# Fitting a minibinder to a mixed hydrophobic and acidic surface

A site that sets greasy side chains beside charged ones poses a double problem: a binder must cover the hydrophobic surface without stranding polar groups away from water or a partner. The probable cytochrome b-c1 complex subunit 7 of Dictyostelium discoideum presents such a site, with an aliphatic N-terminal stretch, an aromatic patch and a run of glutamates. Every verdict on binding here came from a computed assessment of a predicted structure, and nothing was measured.

Target sequence: MSILKLLPQSFVSSLQKSSWVEYRKMGLYFADLYNNTEANQEVYRRLPFDVLVQRDRRLRVAIDLSLKKQLLPESEWSDNQKDFEFTEMIEKYTEQVERENDLRRSFRE

Starting binder, 74 residues: SLLSREEILSTVREGREIVLSAAEKHGVLLSELDEFEARELVGRMVYKKSGSPEQAFEAMRLFTPIFRAMRRAQ

Structure prediction before any mutation:
């Protein structure tokens, strides 16, 4: 059951005015938008191969849509749960990489 | 403009109260609610204040254990 059905319509409308997930209409996940920092490059080196392949496919589709100035049909927009799960996984790997980088820096004192 | 850590936490607590009050008002158990939609509600609340998708996702991560604790307490 959706919490949105239990809330005043005016409150729900006010939140939905701000479209912060436009990237989902192009088949992307939020973490696909992260800057290509050195830490993020290391994260991608650690991901399972099938995750990397699917990410590469998402990026290729999004680039093609952008060039054509198109969006995916609504049925194909990125799923909310999968977006959150992938983004959370990337954040966990990023924390690990950053802790390792901090440890390396402490040896350079 | 970006929110402070305390402003994010305050907004997460607001989201908790909104979810609890709505569920109580309609006689709905928290276990009947879609967890991801409840998390996204809190994310949208932070986004509206901050304009930052990064802070919205941070709020969603912070809300996860709070929502699960709310369900266990009910």
């Amino acid at each position: 059951m959706s919490i949105l059905k239990l809330l005043p319509q005016s409150f729900v409308s006010s939140l939905q005015k701000s479209s912060w997930v436009e990237y989902r209409k192009m088949g992307l996940y939020f973490a696909d938008l992260y800057n290509n920092t050195e830490a993020n490059q290391e994260v991608y080196r650690r991901l399972p191969f099938d995750v990397l392949v699917q990410r590469d496919r998402r990026l290729r589709v999004a680039i093609d849509l952008s060039l054509k100035k198109q969006l995916l049909p609504e049925s194909e927009w990125s799923d909310n749960q999968k977006d959150f799960e992938f983004t959370e996984m990337i954040e966990k790997y990023t924390e690990q990489v950053e802790r390792e980088n901090d440890l390396r820096r402490s040896f350079r004192e | 403009s970006l929110l402070s850590r305390e402003e994010i936490l305050s907004t997460v607590r607001e989201g908790r109260e909104i979810v609890l009050s709505a569920a109580e008002k309609h006689g709905v158990l928290l276990s009947e609610l879609d967890e991801f939609e409840a998390r996204e509600l809190v994310g949208r609340m932070v986004y509206k204040k901050s304009g930052s998708p990064e802070q919205a996702f941070e709020a969603m991560r912070l809300f996860t254990p709070i929502f699960r604790a709310m369900r266990r307490a009910q």

The binder's first helix and the following loop lay against the target's N-terminal residues. Helix 2 spanned the middle of the site, and helix 3 covered target Trp20, Phe30 and Phe84. Each mutant was made from, and compared with, the best design so far, called the baseline.

## 1. Phe36 to Thr, Arg39 to Leu, Phe57 to Tyr

In binder helix 2, Phe36 touched target Gln81 and Phe84, and Arg39 also leaned on Phe84. In helix 3, Phe57 sat among target Trp20, Phe30, Phe84 and Thr87. The triple mutant scored above the start and became the baseline.

Thr36 met target Asn80 and Gln81, Leu39 stayed on Phe84, and Tyr57 kept the ring's contacts while adding a hydrogen bond to target Asp83. Binder Glu40 lost its bond to Asn80. The tyrosine hydroxyl may have helped, although this mutant alone could not apportion credit.

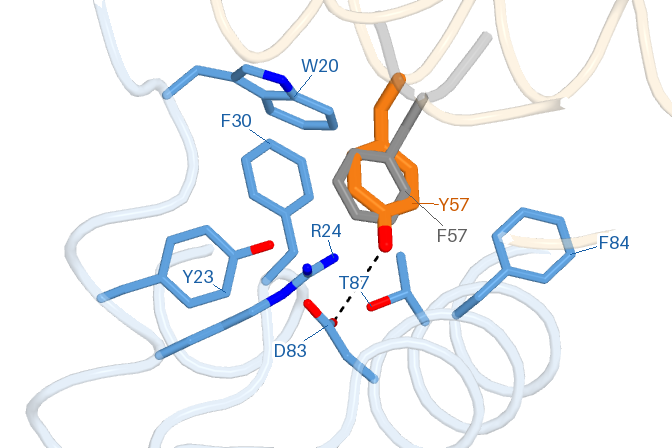
Phe57 to Tyr, with the old side chain gray, the new one orange, and target residues including Trp20, Phe30, Asp83 and Phe84 blue. In every panel, a dashed line is a polar contact in that particular model; the text counts only contacts that most of the models share.

## 2. Thr36 to Tyr, Arg44 to Met, Tyr57 to Val

Thr36 lay against target Asn80 and Gln81, Arg44 in helix 2 touched target Leu15, and Tyr57 occupied the aromatic patch. The combination came out behind in the prediction.

Tyr36 hydrogen-bonded to target Arg24, and Met44 reached target Leu4, Leu15 and Trp20. Val57, however, gave up target Trp20, Phe84 and Asp83. Losing the large ring plausibly outweighed any gains elsewhere.

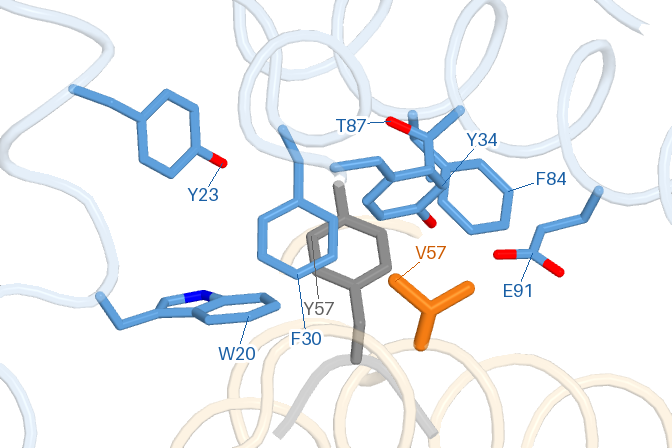
Tyr57 to Val, with target Trp20, Phe30, Phe84, Thr87 and Glu91.

## 3. Glu37 to Asp

Glu37, early in helix 2, touched target Ser2 and hydrogen-bonded to Asn80. Shortening it to Asp was predicted to boost binding, and the mutation was carried forward.

Asp37 kept the same partners, while binder Leu41 gained contact with target Phe11. A shorter arm may hold the carboxylate in place at less cost in flexibility, but the contacts offered no clear explanation.

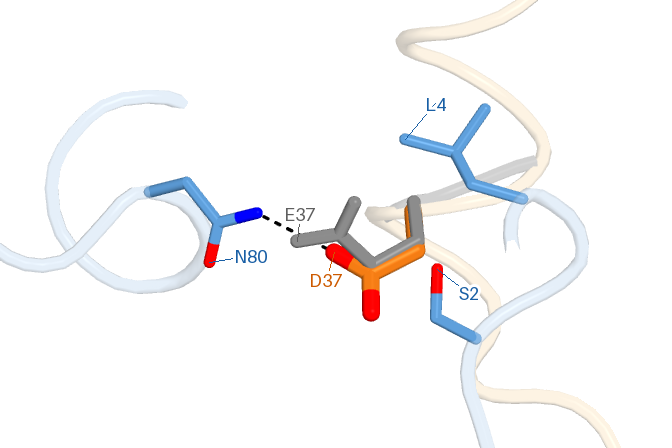
Glu37 to Asp, with target Ser2, Leu4 and Asn80.

## 4. Pro53 to Leu, Glu54 to Phe, Arg61 to Pro

In helix 3, Pro53 touched target Trp20 and Phe30, Glu54 touched Phe30, and Arg61 formed a salt bridge with target Glu88. This mutant scored far below the baseline.

It could not be placed reliably on the target, so its contacts were unknown. Proline in mid-helix removes a backbone hydrogen bond, and here it also removed a positive charge, making Pro61 a reasonable but unproven suspect.

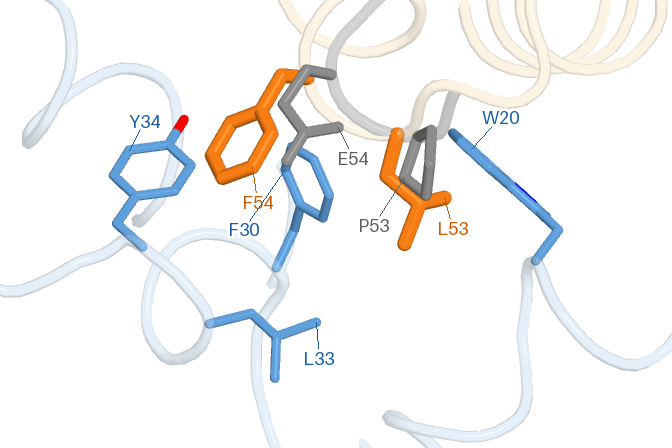
Pro53 to Leu and Glu54 to Phe, with target Trp20, Phe30, Leu33 and Tyr34.

## 5. Val19 to Phe, His26 to Phe, Lys48 to Ser

Val19 and His26 in helix 1 rested on target Ile3 and Leu6, respectively, while Lys48 in helix 2 hydrogen-bonded to target Ser14. Together, the mutations were predicted to be strongly deleterious.

No dependable binding arrangement emerged. The phenyl rings may have crowded the target's N-terminal segment, though the three effects could not be separated.

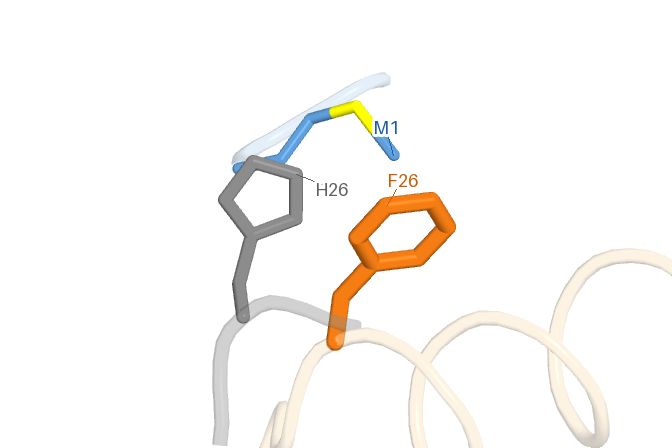
His26 to Phe near target Met1, with the old binder laid onto the new pose.

## 6. Arg61 to Glu

Arg61 lay along target Glu88 and Glu91, pairing its charge with Glu88. Reversing that charge was predicted to diminish binding sharply.

The modelled complex became uncertain. The likely cause was electrostatic, since a carboxylate facing the target's glutamates would replace attraction with repulsion.

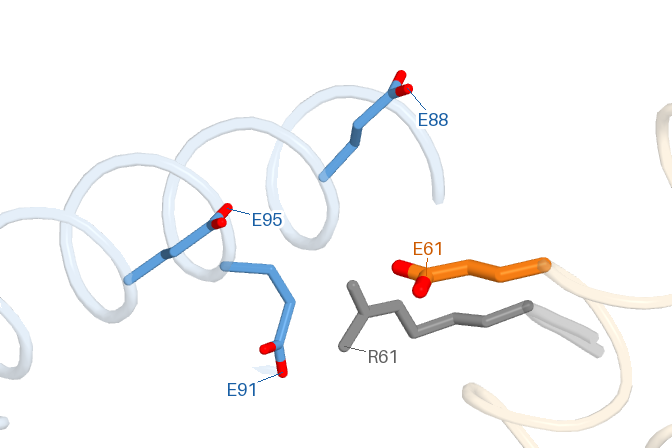
Arg61 to Glu, with target Glu88, Glu91 and Glu95.

## 7. Ala22 to Met

Ala22 in helix 1 presented its methyl group to target Leu6. With Met there, the design scored below the baseline.

Met22 reached both Leu6 and Leu7 of the target, but binder Ile18 lost target Leu7 and Phe11, and binder Val19 lost target Ile3. The longer side chain seemed to act as a wedge, gaining contact at its neighbours' expense.

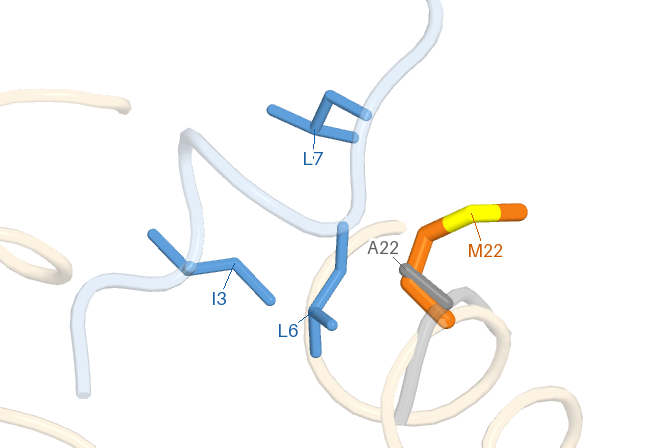
Ala22 to Met, with target Ile3, Leu6 and Leu7.

## 8. Tyr57 to Phe

In the baseline, Tyr57 filled the aromatic patch and hydrogen-bonded to target Tyr23, Arg24 and Asp83. The reversion to Phe came out behind in the prediction, so Tyr stayed.

Phe57 still touched target Trp20, Phe30, Phe84 and Thr87, but the hydrogen bonds vanished. Because only the hydroxyl was removed, this comparison suggested that it contributed something beyond the ring's packing.

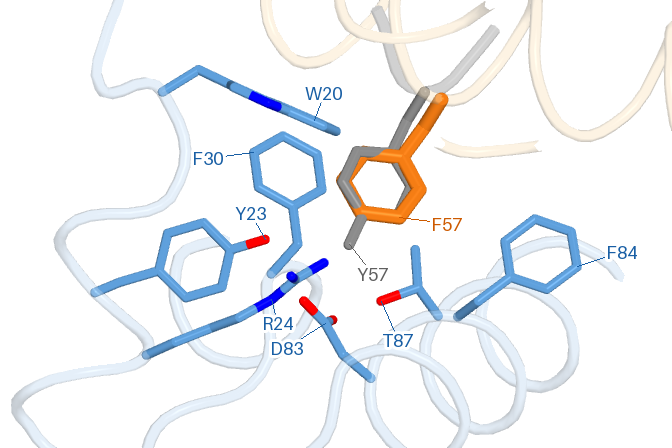
Tyr57 to Phe, with target residues including Tyr23, Arg24, Asp83 and Phe84.

## 9. Met45 to Phe

Met45 in helix 2 nestled against target Phe11 and Leu15. The Phe mutant fell far behind in the prediction.

Its position on the target was unresolved. Both side chains are hydrophobic, so shape was probably responsible: methionine can bend into spaces that exclude a rigid ring.

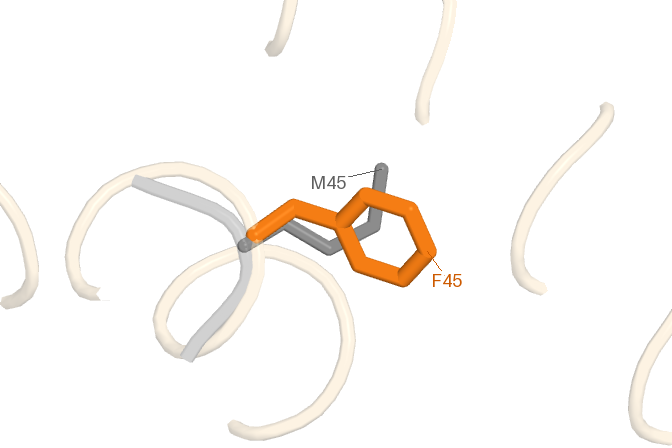
Met45 to Phe, with the old binder laid onto the new pose and no target residue close enough to draw.

## 10. Asp37 to Leu

Asp37 touched target Ser2 and hydrogen-bonded to Asn80. Substituting Leu was predicted to be severely deleterious.

The model gave no trustworthy contacts. Leucine branches much as aspartate does, but its side chain cannot form hydrogen bonds, which suggested that this position needed the polar group.

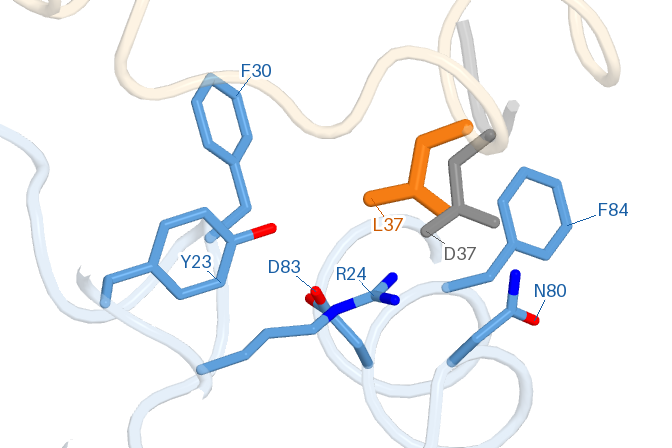
Asp37 to Leu, with the old binder laid onto the new pose, near target Tyr23, Arg24, Asn80 and Asp83.

## 11. Arg44 to Met

Arg44 touched target Leu15 and had no salt bridge across the interface. On its own, the change to Met came out ahead in the prediction and joined the baseline.

Met44 contacted target Leu4 as well as Leu15, and an uncharged chain probably suited these leucines better. Binder Tyr57 also gained hydrogen bonds to target Glu88 and lost its bond to Tyr23. The same mutation had appeared in mutant 2, where its companions apparently masked the benefit.

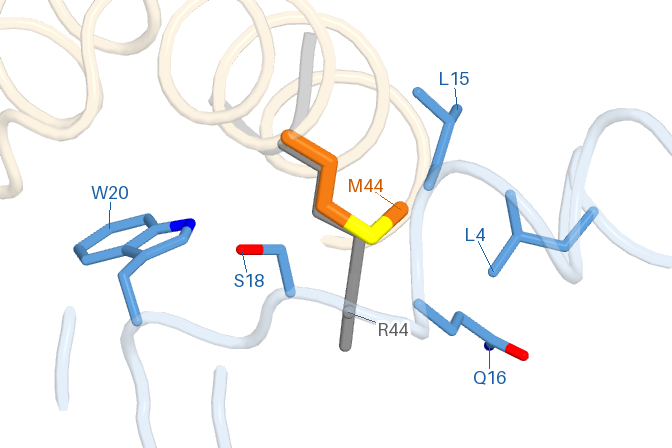
Arg44 to Met, with target Leu4, Leu15, Gln16, Ser18 and Trp20.

## 12. Met60 to Tyr

Met60 in helix 3 lay against target Trp20 and Phe84. The Tyr mutant scored far below the new baseline.

Tyr60 touched the same rings, but binder Leu39 lost target Phe84, and binder Glu40 lost its hydrogen bond to target Asn80. Extra bulk may have disturbed the neighbouring packing, although these shifts hardly explained so large a drop.

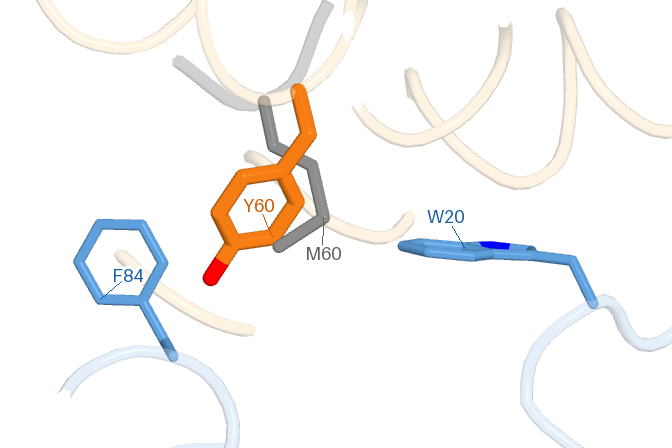
Met60 to Tyr, with target Trp20 and Phe84.

## 13. Gly43 to Glu, Met44 to Trp, Met60 to Leu

Gly43 in helix 2 only grazed target Trp20, Met44 met target Leu4 and Leu15, and Met60 met target Trp20 and Phe84. The set was predicted to diminish binding greatly.

The binder found no convincing placement. Enlarging adjacent positions 43 and 44 could have overfilled the interface, but no single mutation could be blamed.

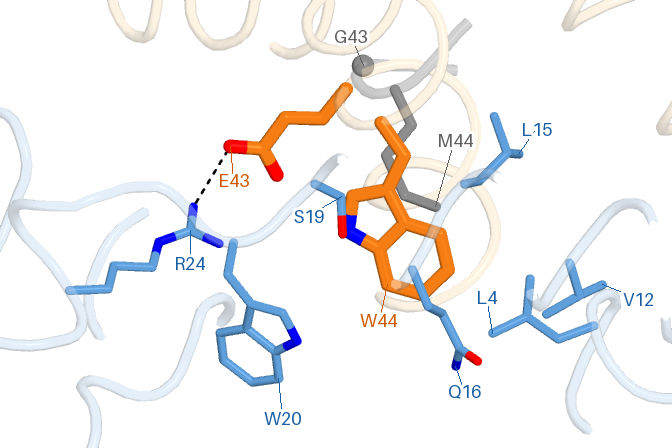
Met44 to Trp and Gly43 to Glu, with target residues including Leu4, Leu15, Trp20 and Arg24.

## 14. Thr64 to Val

Thr64 in helix 3 made only glancing contact with target Phe84. The swap to Val was predicted to be neutral and was not kept.

Val64 settled against Phe84, while binder Glu40 and Lys48 lost hydrogen bonds to target Asn80 and Ser14. Gains and losses may have cancelled.

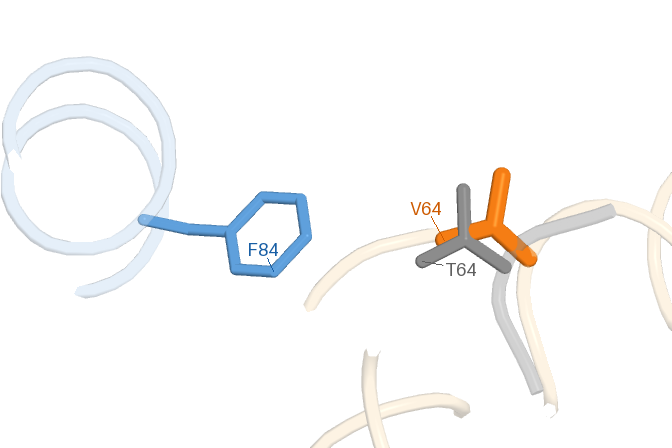
Thr64 to Val, with target Phe84.

## 15. Asp34 to Ala

Asp34, in the loop before helix 2, held target Met1 through packing and hydrogen bonds, including a link between the two backbones. The Ala mutant scored about level with the baseline, which stayed unchanged.

Ala34 retained only the backbone link. That interaction needs no particular side chain, which probably explained the tolerance.

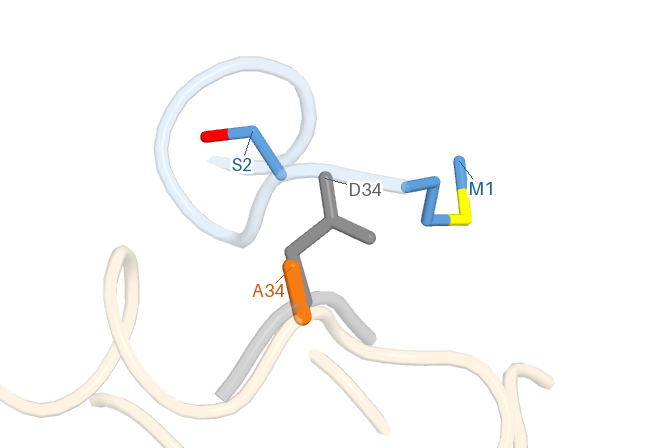
Asp34 to Ala, with target Met1 and Ser2.

## 16. Lys48 to Leu

Lys48 hydrogen-bonded to target Ser14 and touched Leu15. Leu made little difference to predicted binding, and Lys was retained.

Leu48 merely brushed those residues. The lysine's bond therefore seemed dispensable, as often happens when water can substitute for a polar partner.

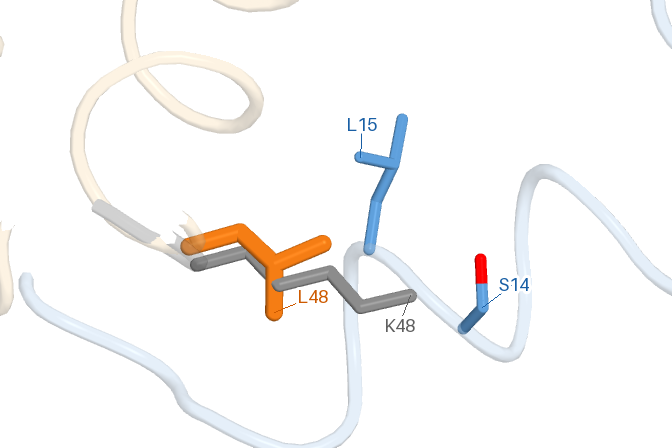
Lys48 to Leu, with target Ser14 and Leu15.

## 17. His26 to Ile, Val28 to Tyr, Asp37 to His

His26 and the loop residue Val28 shared target Leu6, Val28 also touched target Met1, and Asp37 engaged target Ser2 and Asn80. This mutant came out far behind in the prediction.

Its interface was too uncertain to interpret. Losing the carboxylate at 37 may have sufficed, given mutant 10, though the other mutations could also have contributed.

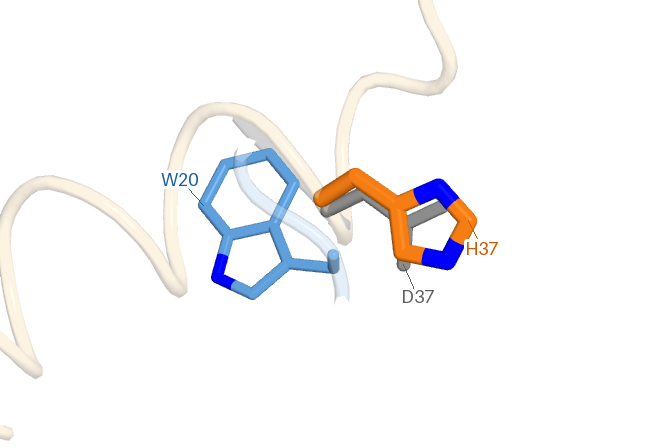
Asp37 to His near target Trp20, with the old binder laid onto the new pose.

## 18. Asp37 to Glu, Tyr47 to Phe, Tyr57 to Phe

Asp37 bonded to target Asn80, Tyr47 in helix 2 covered target Ser18, Ser19 and Trp20, and Tyr57 bonded to target Glu88. These conservative mutations were together predicted to be deleterious.

Glu37 bonded to target Ser2 and Asn80, but Phe47 lost Ser19, Phe57 made no hydrogen bonds, and binder Arg61 lost its salt bridge to Glu88. Glu37 and Phe57 had each been less favorable in single comparisons, so the effect of Phe47 remained unknown.

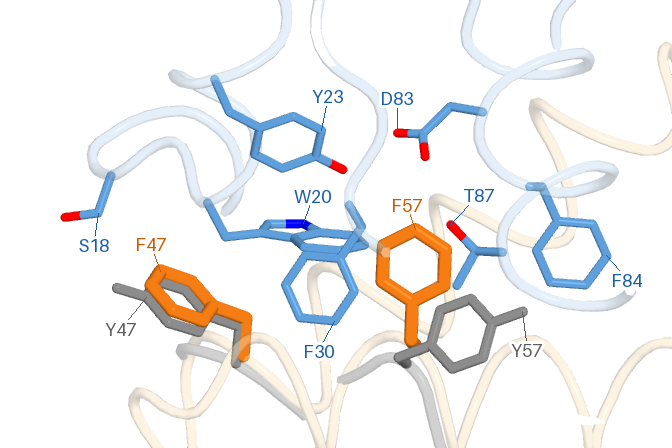
Tyr57 to Phe and Tyr47 to Phe, with target residues including Ser18, Trp20, Phe30 and Phe84.

## 19. Leu33 to His

Leu33 in the loop lay against target Met1 and Ile3. With His in its place, the design scored far below the baseline.

His33 made no lasting contact with the target. Binder Val28 lost target Met1 and Leu6, and binder Glu32 lost its backbone bond to Met1, although binder Asp34 and Asp37 found new contacts nearby. Leucine probably served as a hydrophobic anchor that kept the target's N-terminus aligned with the loop.

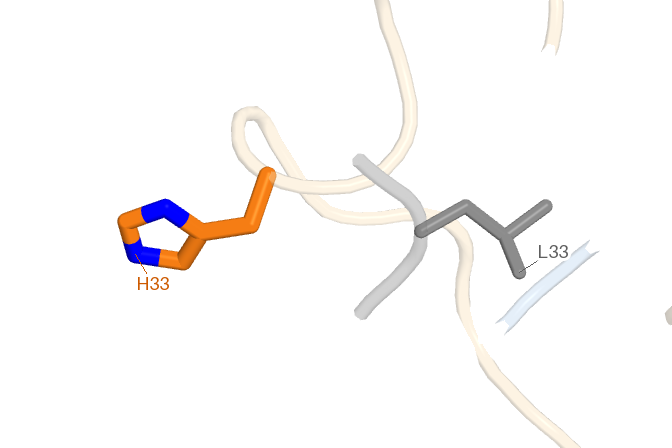
Leu33 to His, with the old binder laid onto the new pose and no target residue close enough to draw.

## The final design

Mutant 11 was the best overall and scored far above the start, with a confidently predicted interface. It carried Phe36 to Thr, Glu37 to Asp, Arg39 to Leu, Arg44 to Met and Phe57 to Tyr.

Final sequence: SLLSREEILSTVREGREIVLSAAEKHGVLLSELDETDALELVGMMVYKKSGSPEQAYEAMRLFTPIFRAMRRAQ

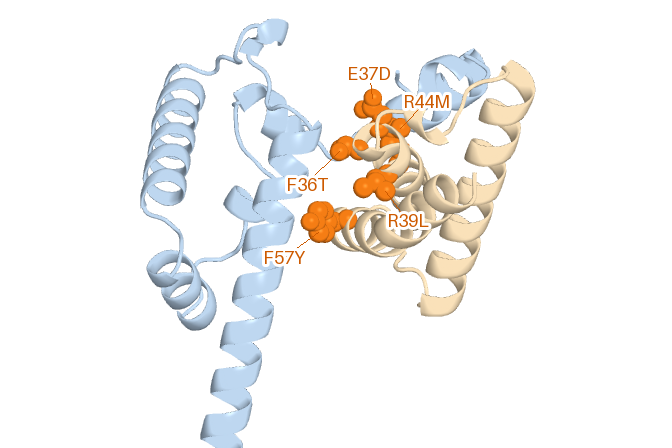
The whole final complex, with the target pale blue, the binder pale orange and the side chains that differ from the start as orange spheres.

## What this target wants from a binder

Along the target's N-terminal stretch, the predictions favored closely fitted aliphatic side chains on the binder: Leu33 as an anchor, a small Ala22, and flexible methionines at 44 and 45. At the aromatic patch they favored Met60 and a Tyr57 that supplied both a ring and a hydroxyl. Thr36 and Leu39 accompanied a gain but were never tested alone.

Among the polar positions, the predictions favored a short carboxylate at binder position 37, facing target Ser2 and Asn80, and a positive Arg61 beside the target's glutamates. Binder positions 34, 48 and 64 tolerated the substitutions tried.

The changes to avoid, according to the predictions, were an acid at 61, leucine at 37, histidine at 33, and extra bulk at 22, 45 or 60. Added hydrophobicity appeared useful only where the side chain fitted and displaced no important polar interaction.